Substitutions in a minibinder against the FAD-binding domain of carbon monoxide dehydrogenase

Target, the FAD-binding PCMH-type domain of the carbon monoxide dehydrogenase medium chain from Hydrogenophaga pseudoflava: MIPPRFEYHAPKSVGEAVALLGQLGSDAKLLAGGHSLLPMMKLRFAQPEHLIDINRIPELRGIREEGSTVVIGAMTVENDLISSPIVQARLPLLAEAAKLIADPQVRNRGTIGGDIAHGHPGNDHPALSIAVEAHFVLEGPNGRRTVPADGFFLGTYMTLLEENEVMVEIRVPAFAQ

Starting design, a 72-residue minibinder: SREIRRAARRMHRAIDEAVADFARRDPDPEQRRLFEQAAGSIRRAIRLFARFGLFDERAFRRVLQVMVRLFQ

Predicted starting complex, target first:
């Protein structure tokens, strides 16, 4: 039996990731979040020709303040929200939500951006994002656009995120202090 | 506060009604499971916002409306 083959890409910027999506089309999948690629690679039916790993793009990580807005990189995991001094000070509700959503093992597997982009109606992040009046920054081949959470979810597993876009960050208004 | 608790109870009842209405459509088992999971997520968010004194009933009615729309 011939082992499965794929090409692995690790772009260093969001722009490079978007360019790869445009060049490779439907033959490529983004790899975001998770601790292990190996379980997915063991399934012959889940063998894309190209994997685009966005885990190492620095811009997608980190939590910062911009005025009255807390900016959360799309690759942020639950434990990052819990431990962030910025989130604890400006959005303590999100830190508490992260503690309640999953046990510790699950908290480090998924990213907030991946959960939102997946659009699973049973997940907690979509409902929370609408309730806190979040906005999502998406980058595609024609640049960036910012969309409110309230209009982002179109149906079960359907969102405004296009196949050639990458979710960059989640922007949340800080509570008045 | 007493008013926040009352508003949260009204929202929990609205969610119960939405679940019952969806069940009456006789959806397939997966769609029913997903709807009930989404309702659970909204209930958890309501309890959390109420504990922080930040509960706004109008905001959560919009969240519920979005949920219902996702399953049309």
């Amino acid at each position: 039996m011939i082992p499965p083959r794929f090409e692995y890409h690790a772009p260093k910027s969001v722009g490079e990731a978007v360019a790869l999506l445009g060049q490779l089309g439907s033959d490529a999948k983004l790899l975001a979040g998770g601790h292990s690629l190996l379980p997915m690679m063991k399934l012959r039916f889940a063998q894309p020709e190209h994997l685009i790993d966005i885990n190492r793009i620095p811009e997608l990580r980190g939590i910062r303040e911009e005025g009255s807005t807390v900016v959360i990189g799309a690759m942020t995991v639950e434990n990052d929200l819990i431990s962030s001094p910025i989130v604890q000070a400006r959005l303590p509700l999100l830190a508490e939500a992260a503690k309640l959503i999953a046990d510790p093992q699950v908290r480090n597997r998924g990213t907030i951006g991946g959960d939102i982009a997946h659009g699973h109606p049973g997940n907690d992040h979509p409902a929370l994002s609408i309730a806190v009046e979040a906005h999502f920054v998406l980058e595609g081949p024609n640049g960036r656009r910012t969309v409110p959470a309230d209009g982002f979810f179109l149906g079960t597993y359907m969102t405004l995120l296009e196949e050639n876009e990458v979710m960059v960050e989640i922007r949340v208004p800080a509570f008045a202090q | 506060s007493r008013e926040i608790r009352r508003a949260a109870r009204r929202m929990h009842r609205a969610i119960d009604e939405a679940v019952a209405d969806f069940a009456r459509r006789d959806p397939d088992p997966e769609q029913r499971r997903l709807f009930e999971q989404a309702a659970g997520s909204i209930r958890r968010a309501i309890r959390l916002f109420a504990r922080f004194g930040l509960f706004d009933e109008r905001a959560f009615r919009r969240v519920l409306q979005v949920m219902v729309r996702l399953f049309q």

The starting binder meets the target mainly through its second and third helices. Binder Leu48, Phe49 and Phe52 gather around target Leu93, while Phe60, Val63 and Val66 cover a patch formed by target Ala127, Ile130 and Ala131. Binder Ser41 and Arg44 make polar contacts with target Asp124, and Leu70 rests on the target loop from Phe153 to Gly155. Throughout, residues numbered up to 72 belong to the binder, and higher numbers to the target.

All structures and changes in binding described here are computational predictions, untested by experiment. Each candidate is made from the best design so far and compared with it.

1. Changing alanine 45 to leucine, leucine 54 to glutamine and alanine 59 to aspartate is predicted to boost binding greatly. Ala45 only grazes target Leu128, whereas Leu45 sits against both Ala127 and Leu128, plausibly filling a hydrophobic gap. Gln54, in the binder's loop, keeps the contact with Phe175, and Asp59 reaches Ala131 and Glu133 despite sharing the latter's charge. Elsewhere, Arg69 gains a hydrogen bond to the target backbone and Ser41 loses one. The contributions cannot be separated, and all three substitutions are carried forward.

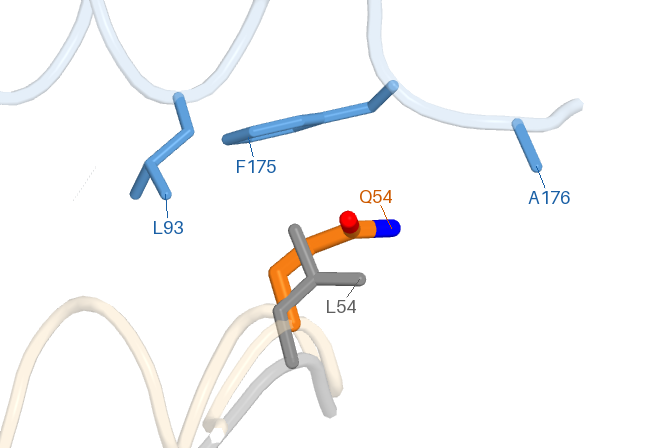
Leucine 54 to glutamine beside target Leu93, Phe175 and Ala176, with the old side chain gray, the new one orange and target residues blue. The close-ups each come from a single predicted structure, whose polar contacts are dashed; a bond that most other predictions lack is treated as absent in the text.

2. With leucine 45 to isoleucine, glutamine 54 to tyrosine and phenylalanine 60 to tryptophan, the candidate scores far below the best design so far. It has no reliable placement on the target, so its contacts are unknown. A β-branched residue against Ala127 and Leu128, or a larger ring against Ala131, may fit poorly.

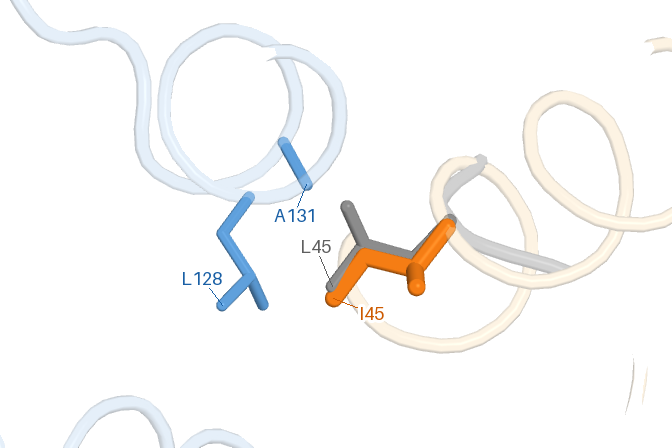
Leucine 45 to isoleucine near target Leu128 and Ala131, with the old binder superposed on the new pose.

3. Leucine 45 to alanine, glutamine 54 to glutamate and leucine 70 to isoleucine together send computed binding sharply down. No dependable complex emerges. Alanine would give up most of the packing against Ala127 and Leu128, but the new charge near Phe175 or the altered shape beside Phe153 could also contribute.

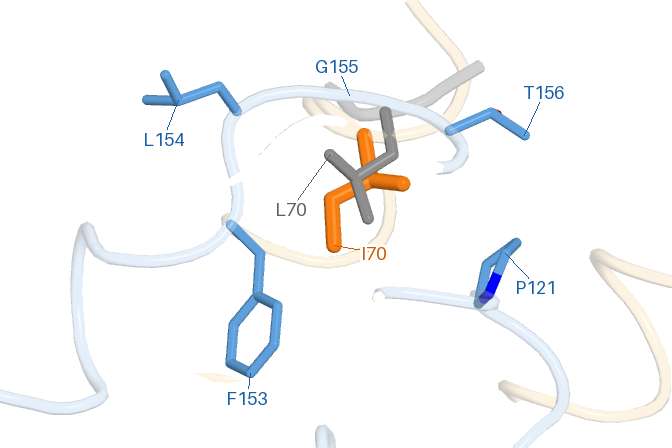
Leucine 70 to isoleucine, with target Pro121 and Phe153 to Thr156.

4. Substituting aspartate 59 to isoleucine and arginine 62 to valine leaves computed binding about level. Ile59 touches Ala131 and Glu133 without the charge repulsion, while Val62 keeps Ile130 but forfeits a salt bridge to Asp150. The bridge from Arg44 to Asp124 also disappears. Gains and losses may cancel, and neither substitution is kept.

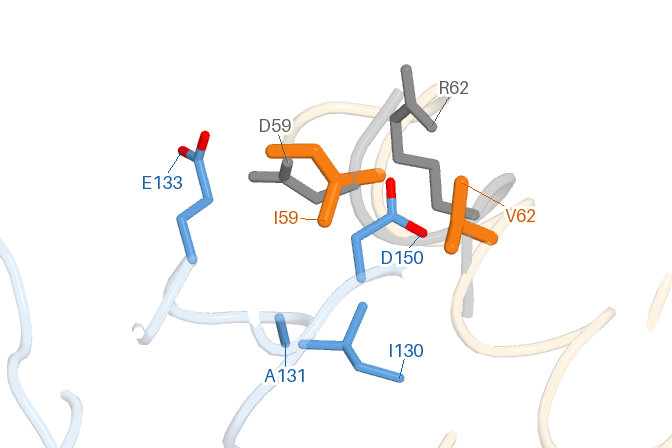
Aspartate 59 to isoleucine and arginine 62 to valine, with target Ile130, Ala131, Glu133 and Asp150.

5. On changing leucine 48 to histidine and aspartate 59 to lysine, the modelled interface deteriorates severely. The binder's position becomes uncertain. Leu48 normally lies against Leu93, Glu96 and Ala97, where a polar ring may be a poor replacement. Lysine might be expected to suit Glu133, but any such benefit fails to rescue the pair.

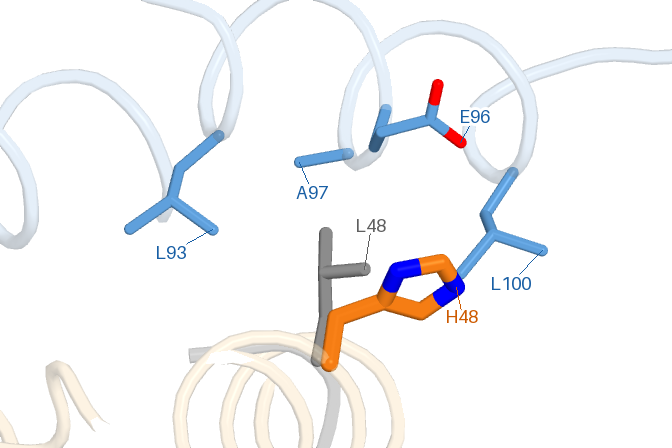
Leucine 48 to histidine among target Leu93, Glu96, Ala97 and Leu100.

6. The combination of phenylalanine 49 to isoleucine and valine 63 to lysine is predicted to diminish binding greatly. It yields no trustworthy pose. Both original residues cover nonpolar surface, Phe49 on Leu93, Leu128, Ala131 and Val132, and Val63 on Ala127, Ile130 and Ala131. Shrinking one and charging the other probably disrupts this hydrophobic centre.

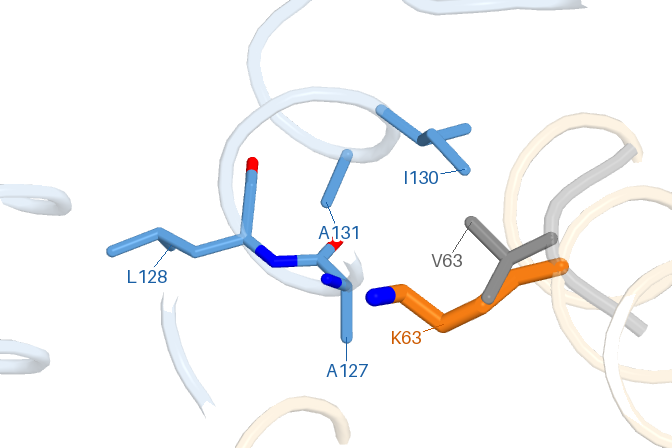
Valine 63 to lysine, with target Ala127, Leu128, Ile130 and Ala131.

7. A candidate carrying leucine 45 to histidine, glutamine 54 to glutamate and leucine 70 to isoleucine scores far below the best design so far. Its binding mode is unresolved. Histidine may be too polar for Ala127 and Leu128, although the other two substitutions are shared with candidate 3 and could account for both results.

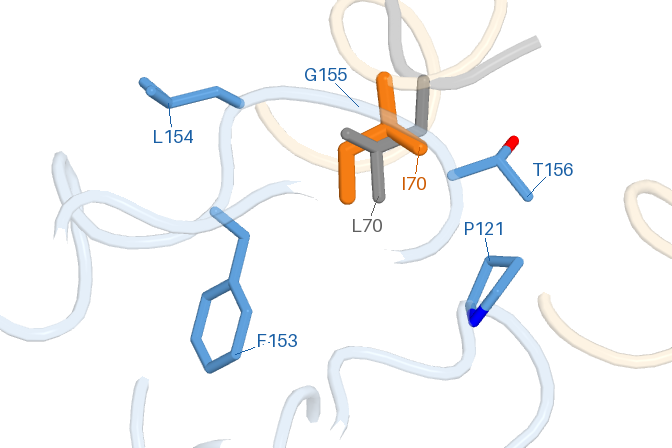
Leucine 70 to isoleucine beside target Pro121, Phe153, Leu154, Gly155 and Thr156.

8. Computed binding goes down with glutamine 37 to threonine and aspartate 59 to glutamate. Thr37 touches Gly122 just as glutamine does. Glu59 stays near the like charge of Glu133 and loses Ala131, as does Val63, while Arg69 loses its hydrogen bond to the Phe153 backbone. Thinner packing on Ala131 with continued repulsion is a possible explanation.

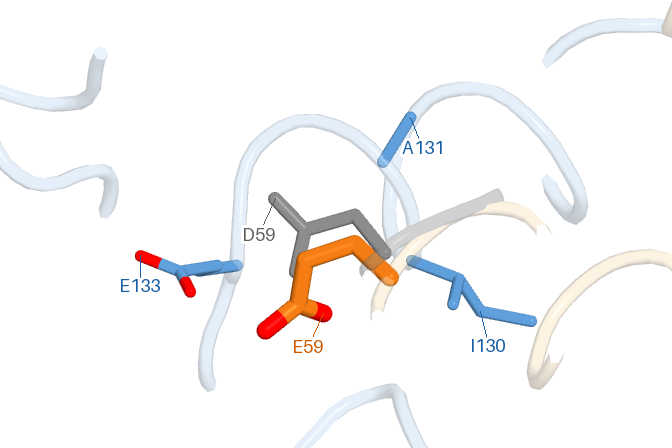
Aspartate 59 to glutamate, with target Ile130, Ala131 and Glu133.

9. With serine 41 to glutamate, phenylalanine 49 to tyrosine and glutamine 54 to phenylalanine, the modelled interface deteriorates drastically. The binder cannot be placed with confidence, so only the old contacts offer clues. Glu41 would replace a hydrogen bond to Asp124 with a like charge, and Tyr49 would bring a hydroxyl into nonpolar surroundings.

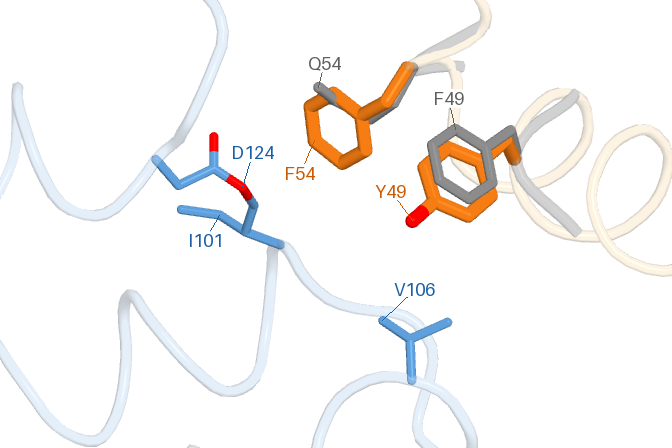
Phenylalanine 49 to tyrosine and glutamine 54 to phenylalanine, with target Ile101, Val106 and Asp124 and the old binder overlaid on the new pose.

10. Changing valine 66 to asparagine and arginine 69 to tyrosine sends computed binding sharply up. In the third helix, Asn66 retains the contact with Ile130 and adds hydrogen bonds to Asp150 and the Gly151 backbone. Tyr69 exchanges arginine's hydrogen bond to the Phe153 backbone for packing against Leu154. An amide suits this target loop's polar groups and a ring suits its leucine, so either could contribute. Both are carried forward.

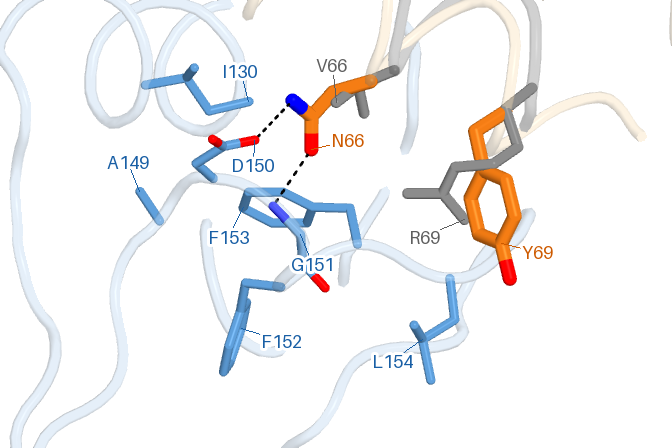
Valine 66 to asparagine and arginine 69 to tyrosine, with target Ile130 and Ala149 to Leu154.

11. Serine 41 to tyrosine, phenylalanine 52 to lysine and asparagine 66 to arginine are together predicted to diminish binding severely. No credible pose results. Lysine removes the ring that covers Pro92, Leu93 and Glu96, and the other two substitutions put much larger side chains where compact ones form hydrogen bonds. Any of these could be responsible.

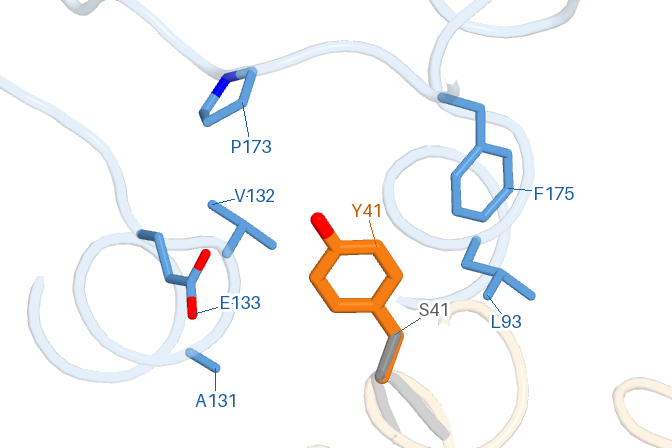
Serine 41 to tyrosine, with the old binder superposed on the new pose and target residues including Leu93, Val132 and Phe175.

12. With leucine 70 to methionine alone, the modelled interface improves slightly. Met70 keeps the contacts with Pro121, Phe153 and Gly155, and its backbone now forms a hydrogen bond with that of Thr156. Binder Phe71 also reaches Thr156, and Ala38 meets Pro121. The flexible, unbranched side chain may let the end of the helix settle closer to the loop. This substitution is carried forward.

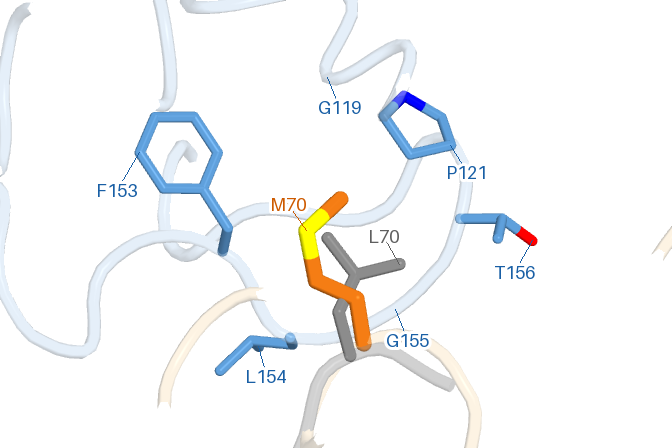
Leucine 70 to methionine, with target Gly119, Pro121 and Phe153 to Thr156.

13. The candidate with glutamine 54 to leucine and asparagine 66 to valine scores slightly below the best design so far. Leu54 still touches Leu93 but trades Phe175 for Gln177. Val66 keeps Ile130 and cannot make the hydrogen bonds to Asp150 and Gly151. On this comparison alone, either loss might explain the small decline.

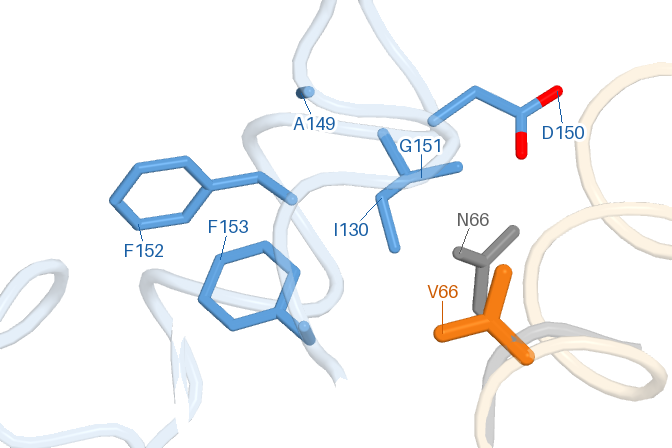
Asparagine 66 to valine near target Ile130, Asp150 and Gly151.

14. Asparagine 66 to valine by itself leaves predicted binding essentially unchanged and is not adopted. The same hydrogen bonds vanish while the Ile130 contact persists, so they appear to add little, perhaps because they only replace bonds to water. This points to Leu54 as the cost in candidate 13 and, less directly, to Tyr69 as the main gain in candidate 10.

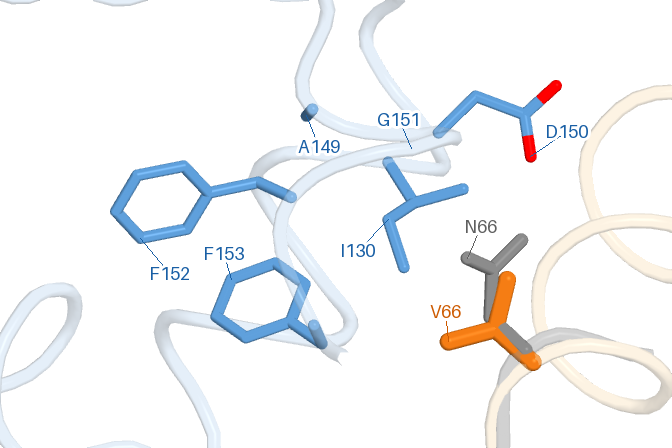
Asparagine 66 to valine, with target Ile130 and the loop from Ala149 to Phe153.

15. Computed binding goes down on changing leucine 45 to tryptophan and phenylalanine 71 to tyrosine. Trp45 keeps Ala127 and Leu128, extends to Ala97, Leu100, Ile101 and Asp124, and forms a hydrogen bond to the Asp124 backbone. Tyr71 retains Pro121 and Thr156, while Ala38 leaves Pro121. Broader contact need not mean a better fit: the indole may crowd the interface, or the new hydroxyl may be unfavorable.

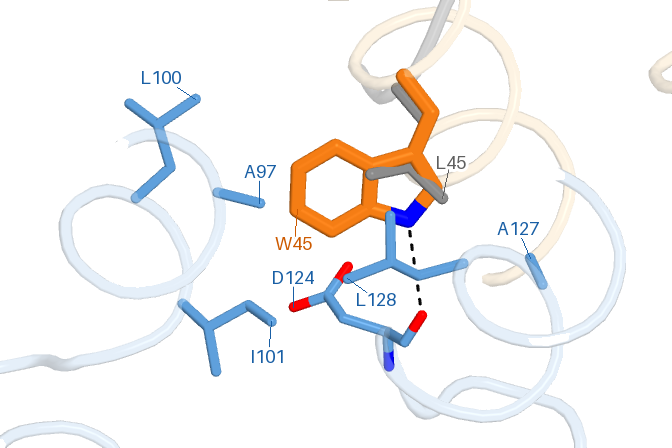
Leucine 45 to tryptophan among target Ala97, Leu100, Ile101, Asp124, Ala127 and Leu128.

16. Phenylalanine 49 to methionine is predicted to diminish binding. The ring spans Leu93, Leu128, Ala131 and Val132, whereas methionine holds only Leu93. As this is the sole substitution, it suggests that hydrophobicity is insufficient here and that the breadth of the ring matters.

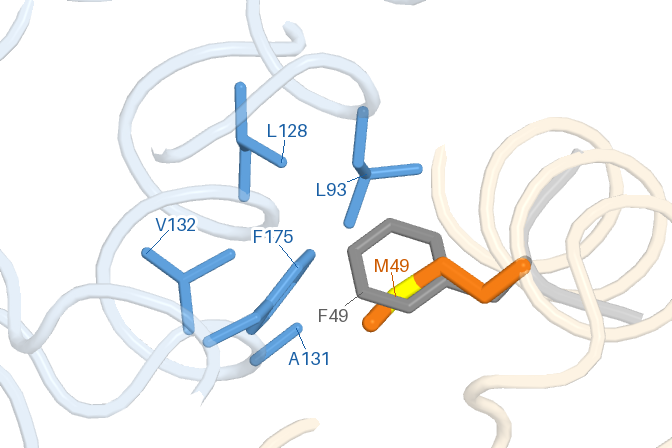
Phenylalanine 49 to methionine, with target Leu93, Leu128, Ala131, Val132 and Phe175.

17. With serine 41 to glutamine, the candidate scores level with the best design so far. Gln41 preserves the hydrogen bond to Asp124 and also leans against that residue, but binder Leu34 and Ala38 lose Pro121. A longer neutral donor seems to be tolerated without net benefit, and serine stays.

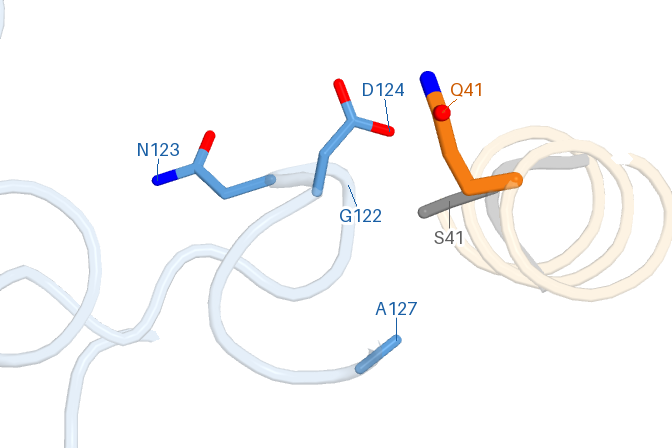
Serine 41 to glutamine beside target Gly122, Asn123, Asp124 and Ala127.

18. Glutamine 54 to methionine and methionine 70 to isoleucine make little difference to computed binding, and neither is kept. Met54 touches Leu93 and Phe175 as glutamine does. Ile70 holds Phe153 and Gly155 but gives up Pro121 and the backbone bond to Thr156. Its tolerance here suggests that the steep declines of candidates 3 and 7 owe more to position 45 or 54.

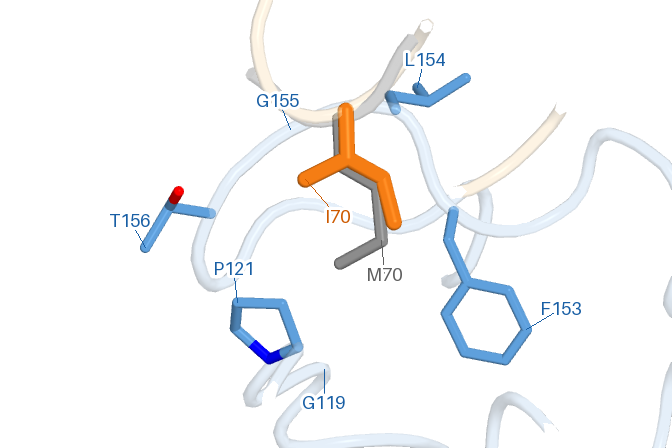
Methionine 70 to isoleucine, with target Gly119, Pro121 and Phe153 to Thr156.

19. After changing arginine 44 to tyrosine, the modelled interface is about as good as before. The salt bridge to Asp124 gives way to packing against Leu100. The new nonpolar contact may compensate, or the bridge may be worth little to begin with. Arginine is retained.

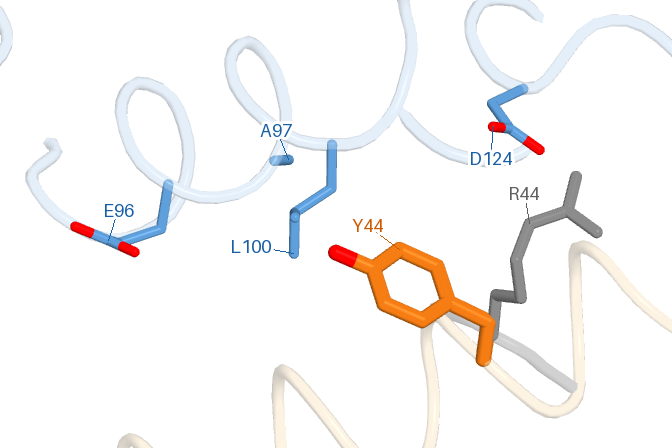
Arginine 44 to tyrosine near target Glu96, Ala97, Leu100 and Asp124.

The best design overall is candidate 12: SREIRRAARRMHRAIDEAVADFARRDPDPEQRRLFEQAAGSIRRLIRLFARFGQFDERDFRRVLQNMVYMFQ

It differs from the start by Leu45, Gln54, Asp59, Asn66, Tyr69 and Met70. It scores far above the starting design, and its interface is predicted with confidence.

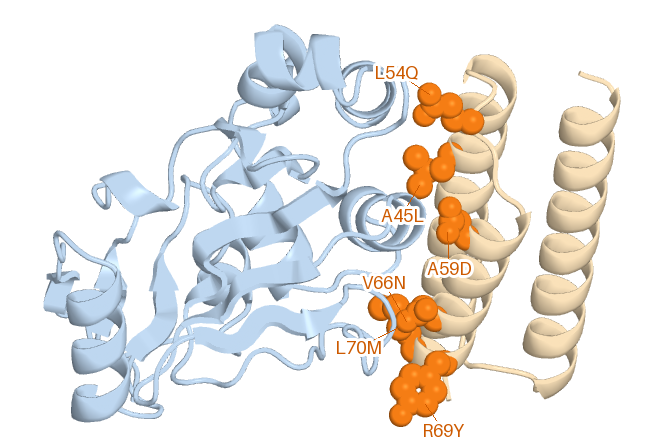
The whole final complex, with the target pale blue, the binder pale orange and side chains that differ from the start as orange spheres.

The predictions favor a binder with a closely fitted hydrophobic centre over target Leu93, Ala127, Leu128, Ala131 and Val132. The clearest preference is phenylalanine at position 49, where methionine covers too little. Leucine is favored at 45, since every candidate that replaces it scores lower, though always with other substitutions present. Leu48, Phe52, Phe60 and Val63 complete this surface. Combinations that introduce charge, polarity or extra bulk into it fare poorly and are best avoided.

Along the target loop from Phe153 to Thr156, the models favor tyrosine at 69 against Leu154 and, by a small margin, methionine at 70. Position 66 accepts asparagine or valine against Ile130.

The periphery is more permissive in the predictions. Position 41 takes a neutral hydrogen-bond donor to Asp124, either serine or glutamine, whereas glutamate and tyrosine appear only in much poorer candidates. Position 44 takes arginine or tyrosine. Glutamine or methionine at 54 keeps the contact with Phe175, and aspartate or isoleucine at 59 keeps that with Ala131. Across the site, preserving the shape of the nonpolar packing appears to matter more to computed binding than adding hydrogen bonds or contacts for their own sake.